# Design review: a nanobody against a Blastocladiales PRELI/MSF1 protein

The starting design is a 121-residue nanobody set against the helices, loops and strands of a PRELI/MSF1 domain-containing protein from Blastocladiales. Every structure here is modeled, and every verdict on binding is a prediction drawn from those structures rather than a measurement.

Target sequence, possibly one domain of the protein: MKVFRHSTEFDAPWSDVTFAIFNKYPNPFAKHVLQSDVLARSVHGTTLTTTRVHRKSGSVPAWAANLVKVNPVVLILEDSSVDCAARRMVTRTRNLDHRRMLYVEEVQEITPHPTNPNATVVTTTAHISSDLGWGLTGRLERFGVSRFADNLQRSRMGMLHVLASVREKVKAAKGSATGAAVPAPSAP

Starting nanobody: QVQLQESGGGLVQAGGSLRLSCAASGTIFSINIMGWYRQAPGKEREFVAAIYPDGSTKYADSVKGRFTISRDNAKNTVYLQMNSLKPEDTAVYYCAVLELGVLDGDATDYWGQGTQVTVSS

In silico complex, binder last:
Amino acid sequence: MKVFRHSTEFDAPWSDVTFAIFNKYPNPFAKHVLQSDVLARSVHGTTLTTTRVHRKSGSVPAWAANLVKVNPVVLILEDSSVDCAARRMVTRTRNLDHRRMLYVEEVQEITPHPTNPNATVVTTTAHISSDLGWGLTGRLERFGVSRFADNLQRSRMGMLHVLASVREKVKAAKGSATGAAVPAPSAP
Amino acid sequence: QVQLQESGGGLVQAGGSLRLSCAASGTIFSINIMGWYRQAPGKEREFVAAIYPDGSTKYADSVKGRFTISRDNAKNTVYLQMNSLKPEDTAVYYCAVLELGVLDGDATDYWGQGTQVTVSS
Repeated sequence: MKVFRHSTEFDAPWSDVTFAIFNKYPNPFAKHVLQSDVLARSVHGTTLTTTRVHRKSGSVPAWAANLVKVNPVVLILEDSSVDCAARRMVTRTRNLDHRRMLYVEEVQEITPHPTNPNATVVTTTAHISSDLGWGLTGRLERFGVSRFADNLQRSRMGMLHVLASVREKVKAAKGSATGAAVPAPSAP
Repeated sequence: QVQLQESGGGLVQAGGSLRLSCAASGTIFSINIMGWYRQAPGKEREFVAAIYPDGSTKYADSVKGRFTISRDNAKNTVYLQMNSLKPEDTAVYYCAVLELGVLDGDATDYWGQGTQVTVSS
């Protein structure tokens, strides 16, 4: 088992980042996410708990189309808790497929920046393990860490795109509310 | 970071044999689909052979019975044994790998630099 740990920031308030995480898909950096389903959701006090499954199937290069008749599908299970009073979100994600080759369990903690209320800190811890066979475990786990680091960078690009979209929606809503001083009557 | 290096090309007379090798770093061949492709001057790159993680193989019709793909997992190396070579087999031969991302399902391809095979009549 290998452990990966990384901390990064988003230039956005905690509420925007947590909203963006739930609205992350679709985006141009995660075209391979075909479906996200809520399996369970509950509220206890100020905490929202959600379980989602993400069904991912990436593109296959044209040269390989005759080699891979069915696009590979991976299922990712995500548990999350959002405590609005504590302003703390925790996610735990893990692959359900190919677990003998590589099992990746990612925990993210999302909190406000300690000194900047318009920024958010995301701390990522991942546990990467392989159970494929003797002699390959260490190589596969180091390979897994390398690919996880690449995936984390791509995931960040997707989050930045979604956060830009959230900012445009908030800006449009404030402009609409301000410019719509005239009441919009309900139909009829 | 993934690097594929082909070797074993050269000049051979028709009816002869060559063995191409492709060594990899930054990836693991035994868990990925490996392939050989070729490109003759003025033509598009075409499929030659592939080997799957389970060891099963696939060949282009033009090379069946003459070419054999194999691998050595300990050396992270894939081979193409080319027998009964014809002038039509003259091309640059490329090694390719297709990696499945276990977190995103994305299939990422990587290519070698190529090795020249020339079959004279």

Numbering is sequential along each chain, not by an antibody scheme. Residues are the binder's unless marked as the target's.

Tyr37, Ala96, Leu98, Asp109 and Trp111 gather around target Trp63, while Phe47, Ala50 and Tyr52 meet target Leu67. In CDR1, Ile28 and Ile31 lie against the helix bearing target Leu140. CDR3 hydrogen-bonds to the backbone of target Gly58 and Ser59 and forms salt bridges with target Arg147 and Arg154. Each variant is compared with the baseline, the best design so far.

## p.Ile28Asn, p.Met34Ala and p.Ala107Gly

Predicted binding is much weaker, and the edits are dropped. The variant has no reliable placement. Ile28 rests on target Arg139 and Leu140, and Ala107 on target Val60, so polar asparagine and flexible glycine may both sacrifice packing. Met34 has no consistent contact.

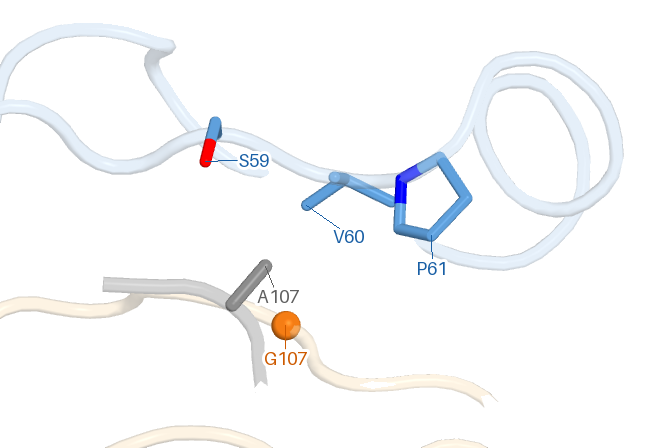
The p.Ala107Gly site near target Ser59, Val60 and Pro61, with the old side chain gray, the new orange and target residues blue. These views use one predicted model apiece and draw its polar contacts as dashes; the text follows the consensus of the predictions, so the two can differ.

## p.Ile28Thr, p.Tyr52Phe and p.Leu103Arg

These edits are predicted to impair binding greatly, so the baseline stands. With the pose uncertain, only the old contacts offer clues. Threonine shortens Ile28, phenylalanine lacks the hydroxyl that probably bonds to the target Leu67 backbone, and arginine brings charge where Leu103 meets hydrophobic target Val104 and Phe148.

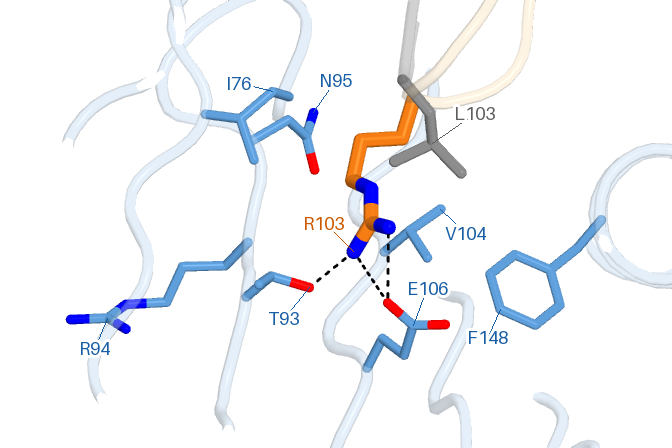
The p.Leu103Arg site among target Asn95, Val104, Glu106 and Phe148.

## p.Met34Ala and p.Leu100Phe

Predicted binding is improved, and both edits enter the baseline. In CDR3, Leu100 only grazes target Pro72, whereas Phe100 lies against target Val68 and Pro72. Val102 also reaches target Asn95. The broader ring plausibly covers this nonpolar loop better, although Ala34, still without steady contact, could help indirectly.

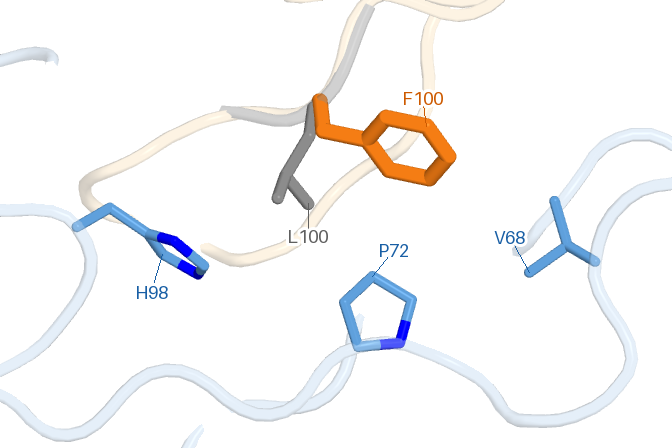
The p.Leu100Phe site beside target Val68, Pro72 and His98.

## p.Ala107Ile

This variant is predicted to bind more tightly and becomes the baseline. Ile107 gives up a backbone hydrogen bond to target Ser59 but extends its packing from target Val60 to Gly58, Ser59 and Pro72. The larger aliphatic surface seems to outweigh that bond. Meanwhile, Phe100 trades target Val68 for Val74 and His98, and Val102 leaves target Asn95.

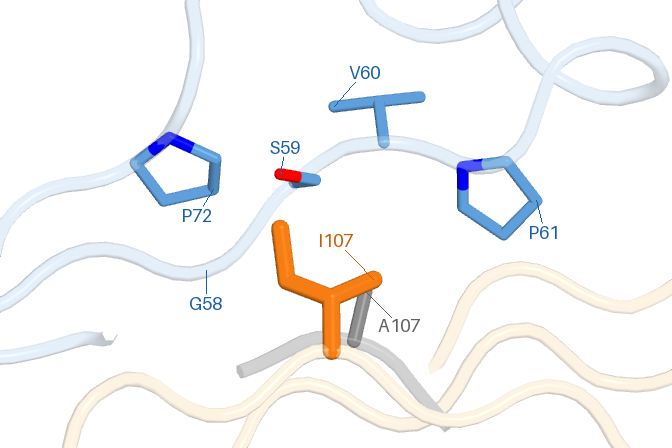
The p.Ala107Ile site against target Gly58, Ser59, Val60 and Pro72.

## p.Leu103Val, p.Thr108Tyr and p.Asp109Asn

The result is a predicted gain, and all three CDR3 edits carry forward. Val103 keeps target Arg147 and Phe148 but releases target Val104. Tyr108 hydrogen-bonds to target Arg154, where threonine had no steady partner. Asn109 preserves aspartate's contacts with target Pro61 and Trp63, and Asp106 gains target His32. Tyrosine's reach is a plausible explanation, but no edit is isolated.

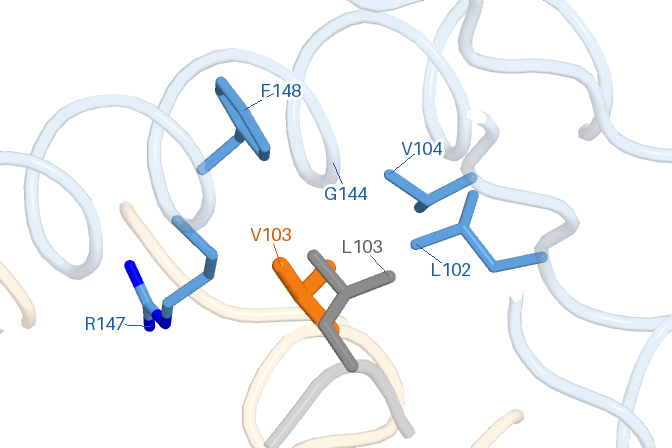
The p.Leu103Val site near target Val104, Arg147 and Phe148.

## p.Thr27Ile, p.Ser30Ala and p.Tyr52Pro

Predicted binding is sharply reduced, and the baseline holds. In CDR2, Pro52 loses tyrosine's packing and hydrogen bond at target Leu67, which Ile33 and Lys58 now touch, apparently without compensating. Positions 27 and 30 lose only glancing contacts, and the Gly26 backbone bond to target Arg147 disappears.

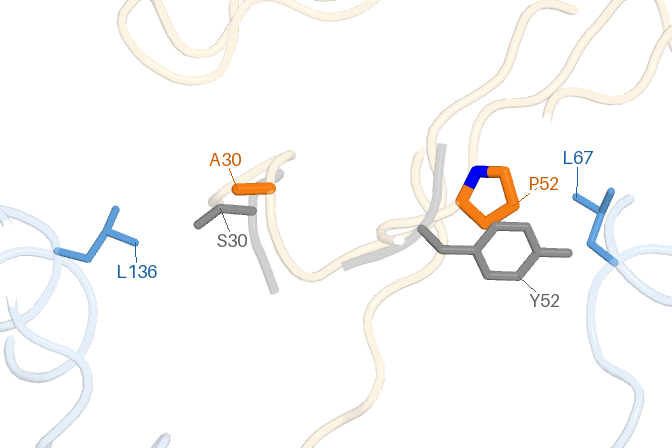
The p.Tyr52Pro and p.Ser30Ala sites with target Leu67 and Leu136.

## p.Gly26His, p.Asp106Asn and p.Tyr108Gly

This set brings a large predicted loss and is discarded. Target Arg154 loses its salt bridge with Asp106 and its hydrogen bond with Tyr108. His26 gives up the backbone bond to target Arg147, although Asn106 forms one, and Val103 changes partners. Leaving target Arg154 without these polar neighbors may be the main cost.

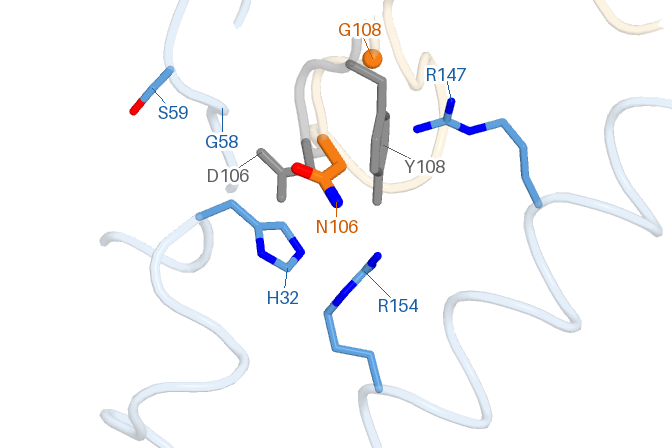
The p.Asp106Asn and p.Tyr108Gly sites near target His32, Arg147 and Arg154.

## p.Leu98Arg and p.Phe100Val

The variant is predicted to bind far more weakly and is set aside. No dependable pose emerges. Leu98 normally nestles among target Pro61, Trp63 and Ala64, a nonpolar patch probably ill suited to arginine, while valine offers target Pro72 less surface than phenylalanine.

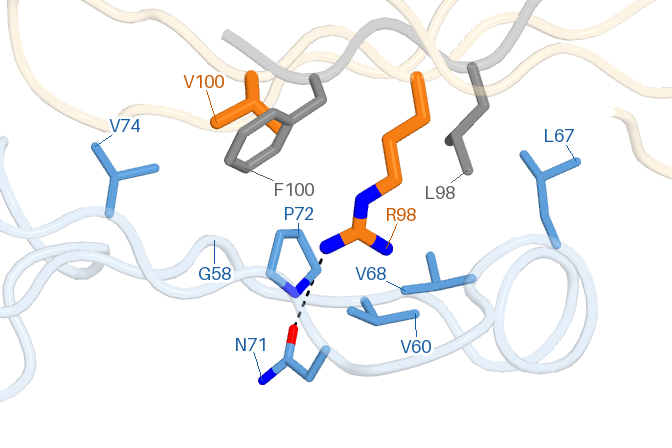
The p.Leu98Arg and p.Phe100Val sites near target Val60, Leu67, Val68 and Pro72.

## p.Ile28Arg and p.Ala96His

Predicted binding is far weaker, so neither edit stays. The placement is unreliable, but Arg28 might be repelled by target Arg139, and histidine might crowd target Trp63 where the small Ala96 fits.

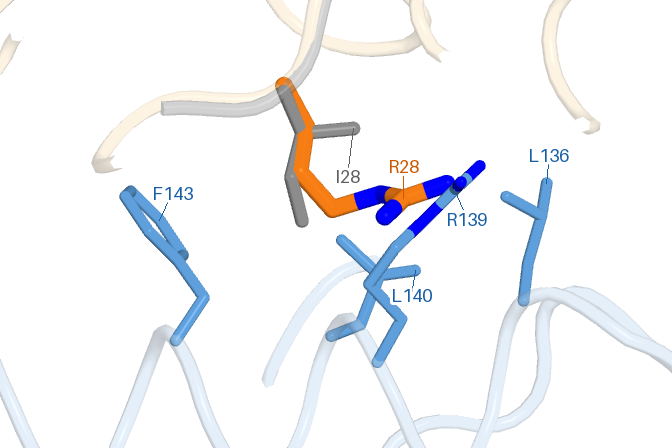
The p.Ile28Arg site, with the variant laid onto the baseline pose, near target Arg139, Leu140 and Phe143.

## p.Val102Ala and p.Ile107Phe

The pair is predicted to impair binding severely and is not kept. Ala102 retains target His98 but loses target Leu102. Phe107 keeps isoleucine's partners and adds target Val60, yet Gly26, Ile28 and Leu98 each lose contact elsewhere. Either the trimmed valine or the bulky ring could be disturbing the fit.

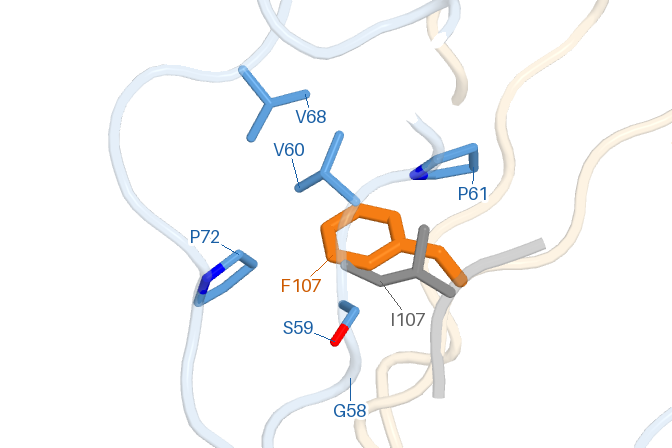
The p.Ile107Phe site against target Gly58, Ser59, Val60 and Pro72.

## p.Tyr110Leu

A large predicted loss follows, and tyrosine stays. Tyr110, in CDR3, only brushes target Arg147, and leucine makes no lasting contact. The contacts do not explain so large an effect; the ring may support the loop's shape.

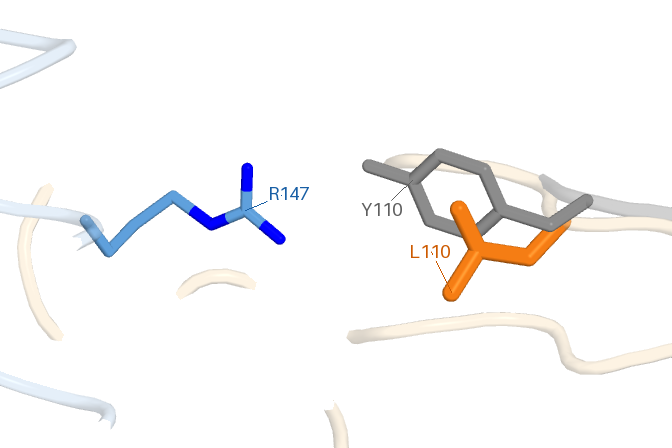
The p.Tyr110Leu site beside target Arg147.

## p.Gly26Ala, p.Ile33Thr and p.Lys58Met

Predicted binding is greatly reduced, leaving the baseline in place. Hydrogen bonds from Gly26 to target Arg147 and from Lys58 to the target Asn66 backbone vanish, while position 33 remains marginal. The nanobody shifts, taking Ile28 off target Arg139 and Leu140, and Phe47 off target Leu67. Those bonds may help set its orientation.

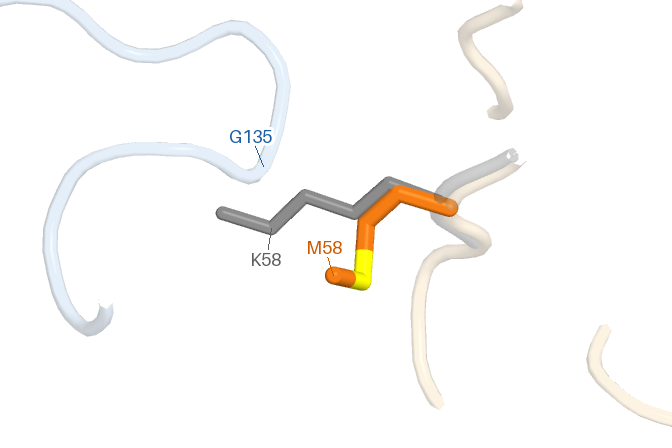
The p.Lys58Met site near target Gly135, with the old binder laid onto the new pose.

## p.Asn109Trp

Predicted binding is essentially unchanged, and Asn109 is retained. Tryptophan still lies against target Pro61 and Trp63 but lacks the hydrogen bond to the latter. Either that bond matters little or the larger ring compensates.

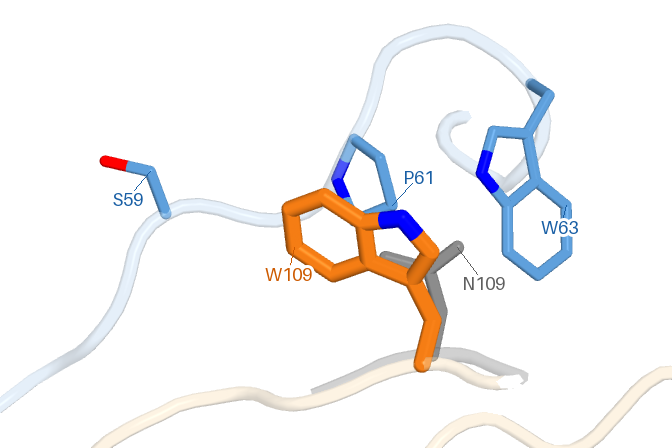
The p.Asn109Trp site beside target Ser59, Pro61 and Trp63.

## p.Phe100Ile

This edit is predicted to impair binding, so Phe100 remains. Both side chains touch target Pro72, but the distant Gly26 bond to target Arg147 is lost. Together with the earlier leucine, this suggests that a flat ring fits here better than a branched chain.

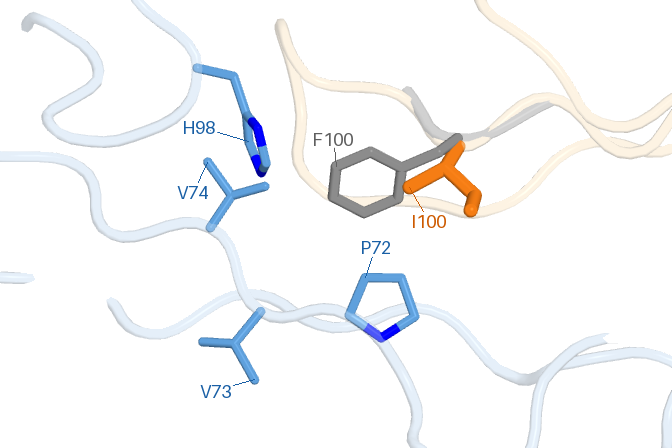
The p.Phe100Ile site near target Pro72, Val74 and His98.

## p.Glu99Asp

The variant is predicted to bind more weakly, and Glu99 stays. Aspartate keeps the salt bridge with target Arg147 but loses packing against target Phe143, and the Gly26 bond also goes. Despite new contacts elsewhere, glutamate's extra methylene appears useful for combining charge pairing with packing.

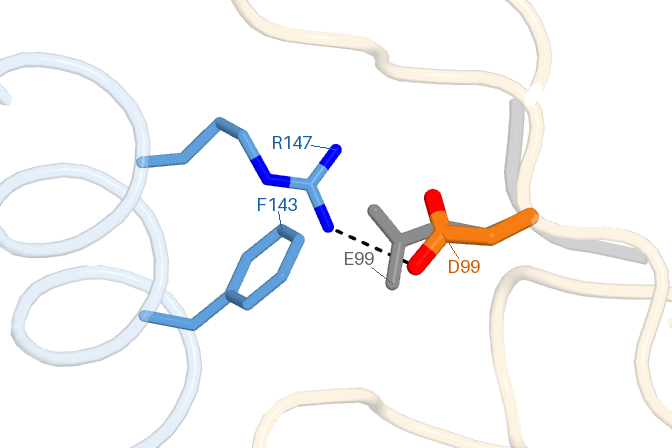
The p.Glu99Asp site with target Phe143 and Arg147.

## p.Phe100Tyr, p.Gly105Leu and p.Ile107Phe

Predicted binding is much weaker, and the edits are dropped. The variant cannot be placed with confidence. Gly105 pairs backbone to backbone with target Gly58, an approach leucine may obstruct, while larger side chains at 100 and 107 could crowd target Pro72.

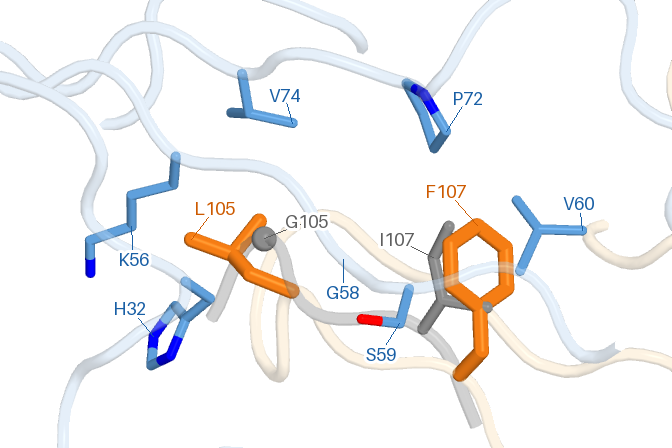
The p.Ile107Phe and p.Gly105Leu sites near target His32, Gly58, Ser59 and Pro72.

## The resulting design

The best design carries p.Met34Ala, p.Leu100Phe, p.Leu103Val, p.Ala107Ile, p.Thr108Tyr and p.Asp109Asn. Its predicted binding is far stronger than the starting design's, with moderate confidence in the modeled interface.

Final nanobody: QVQLQESGGGLVQAGGSLRLSCAASGTIFSINIAGWYRQAPGKEREFVAAIYPDGSTKYADSVKGRFTISRDNAKNTVYLQMNSLKPEDTAVYYCAVLEFGVVDGDIYNYWGQGTQVTVSS

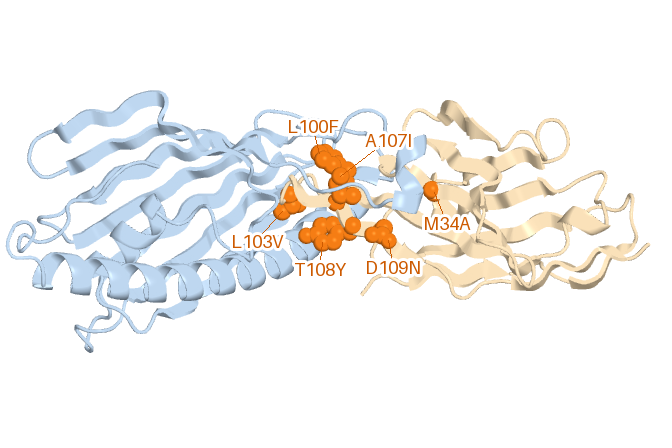
The whole final complex, with the target pale blue, the binder pale orange and side chains that differ from the start as orange spheres.

## What this target wants

The predictions favor nonpolar and aromatic cover for target Trp63 and Leu67, including Ala96, Leu98 and Tyr52, and hydrophobic side chains at 28, 102 and 103. They also favor polar partners for the target's arginines: Glu99 and the Gly26 backbone for target Arg147, and Asp106 and Tyr108 for target Arg154.

Single edits give the firmest guidance, supporting glutamate over aspartate at 99, phenylalanine over isoleucine at 100, isoleucine over alanine at 107 and tyrosine over leucine at 110. Position 109 accepts asparagine or tryptophan.

Less certainly, because these edits come in groups, the predictions disfavor arginine at 28, 98 or 103, added bulk at 26, 96 or 105, phenylalanine at 107, and removing the hydrogen-bonding groups of Tyr52 and Lys58.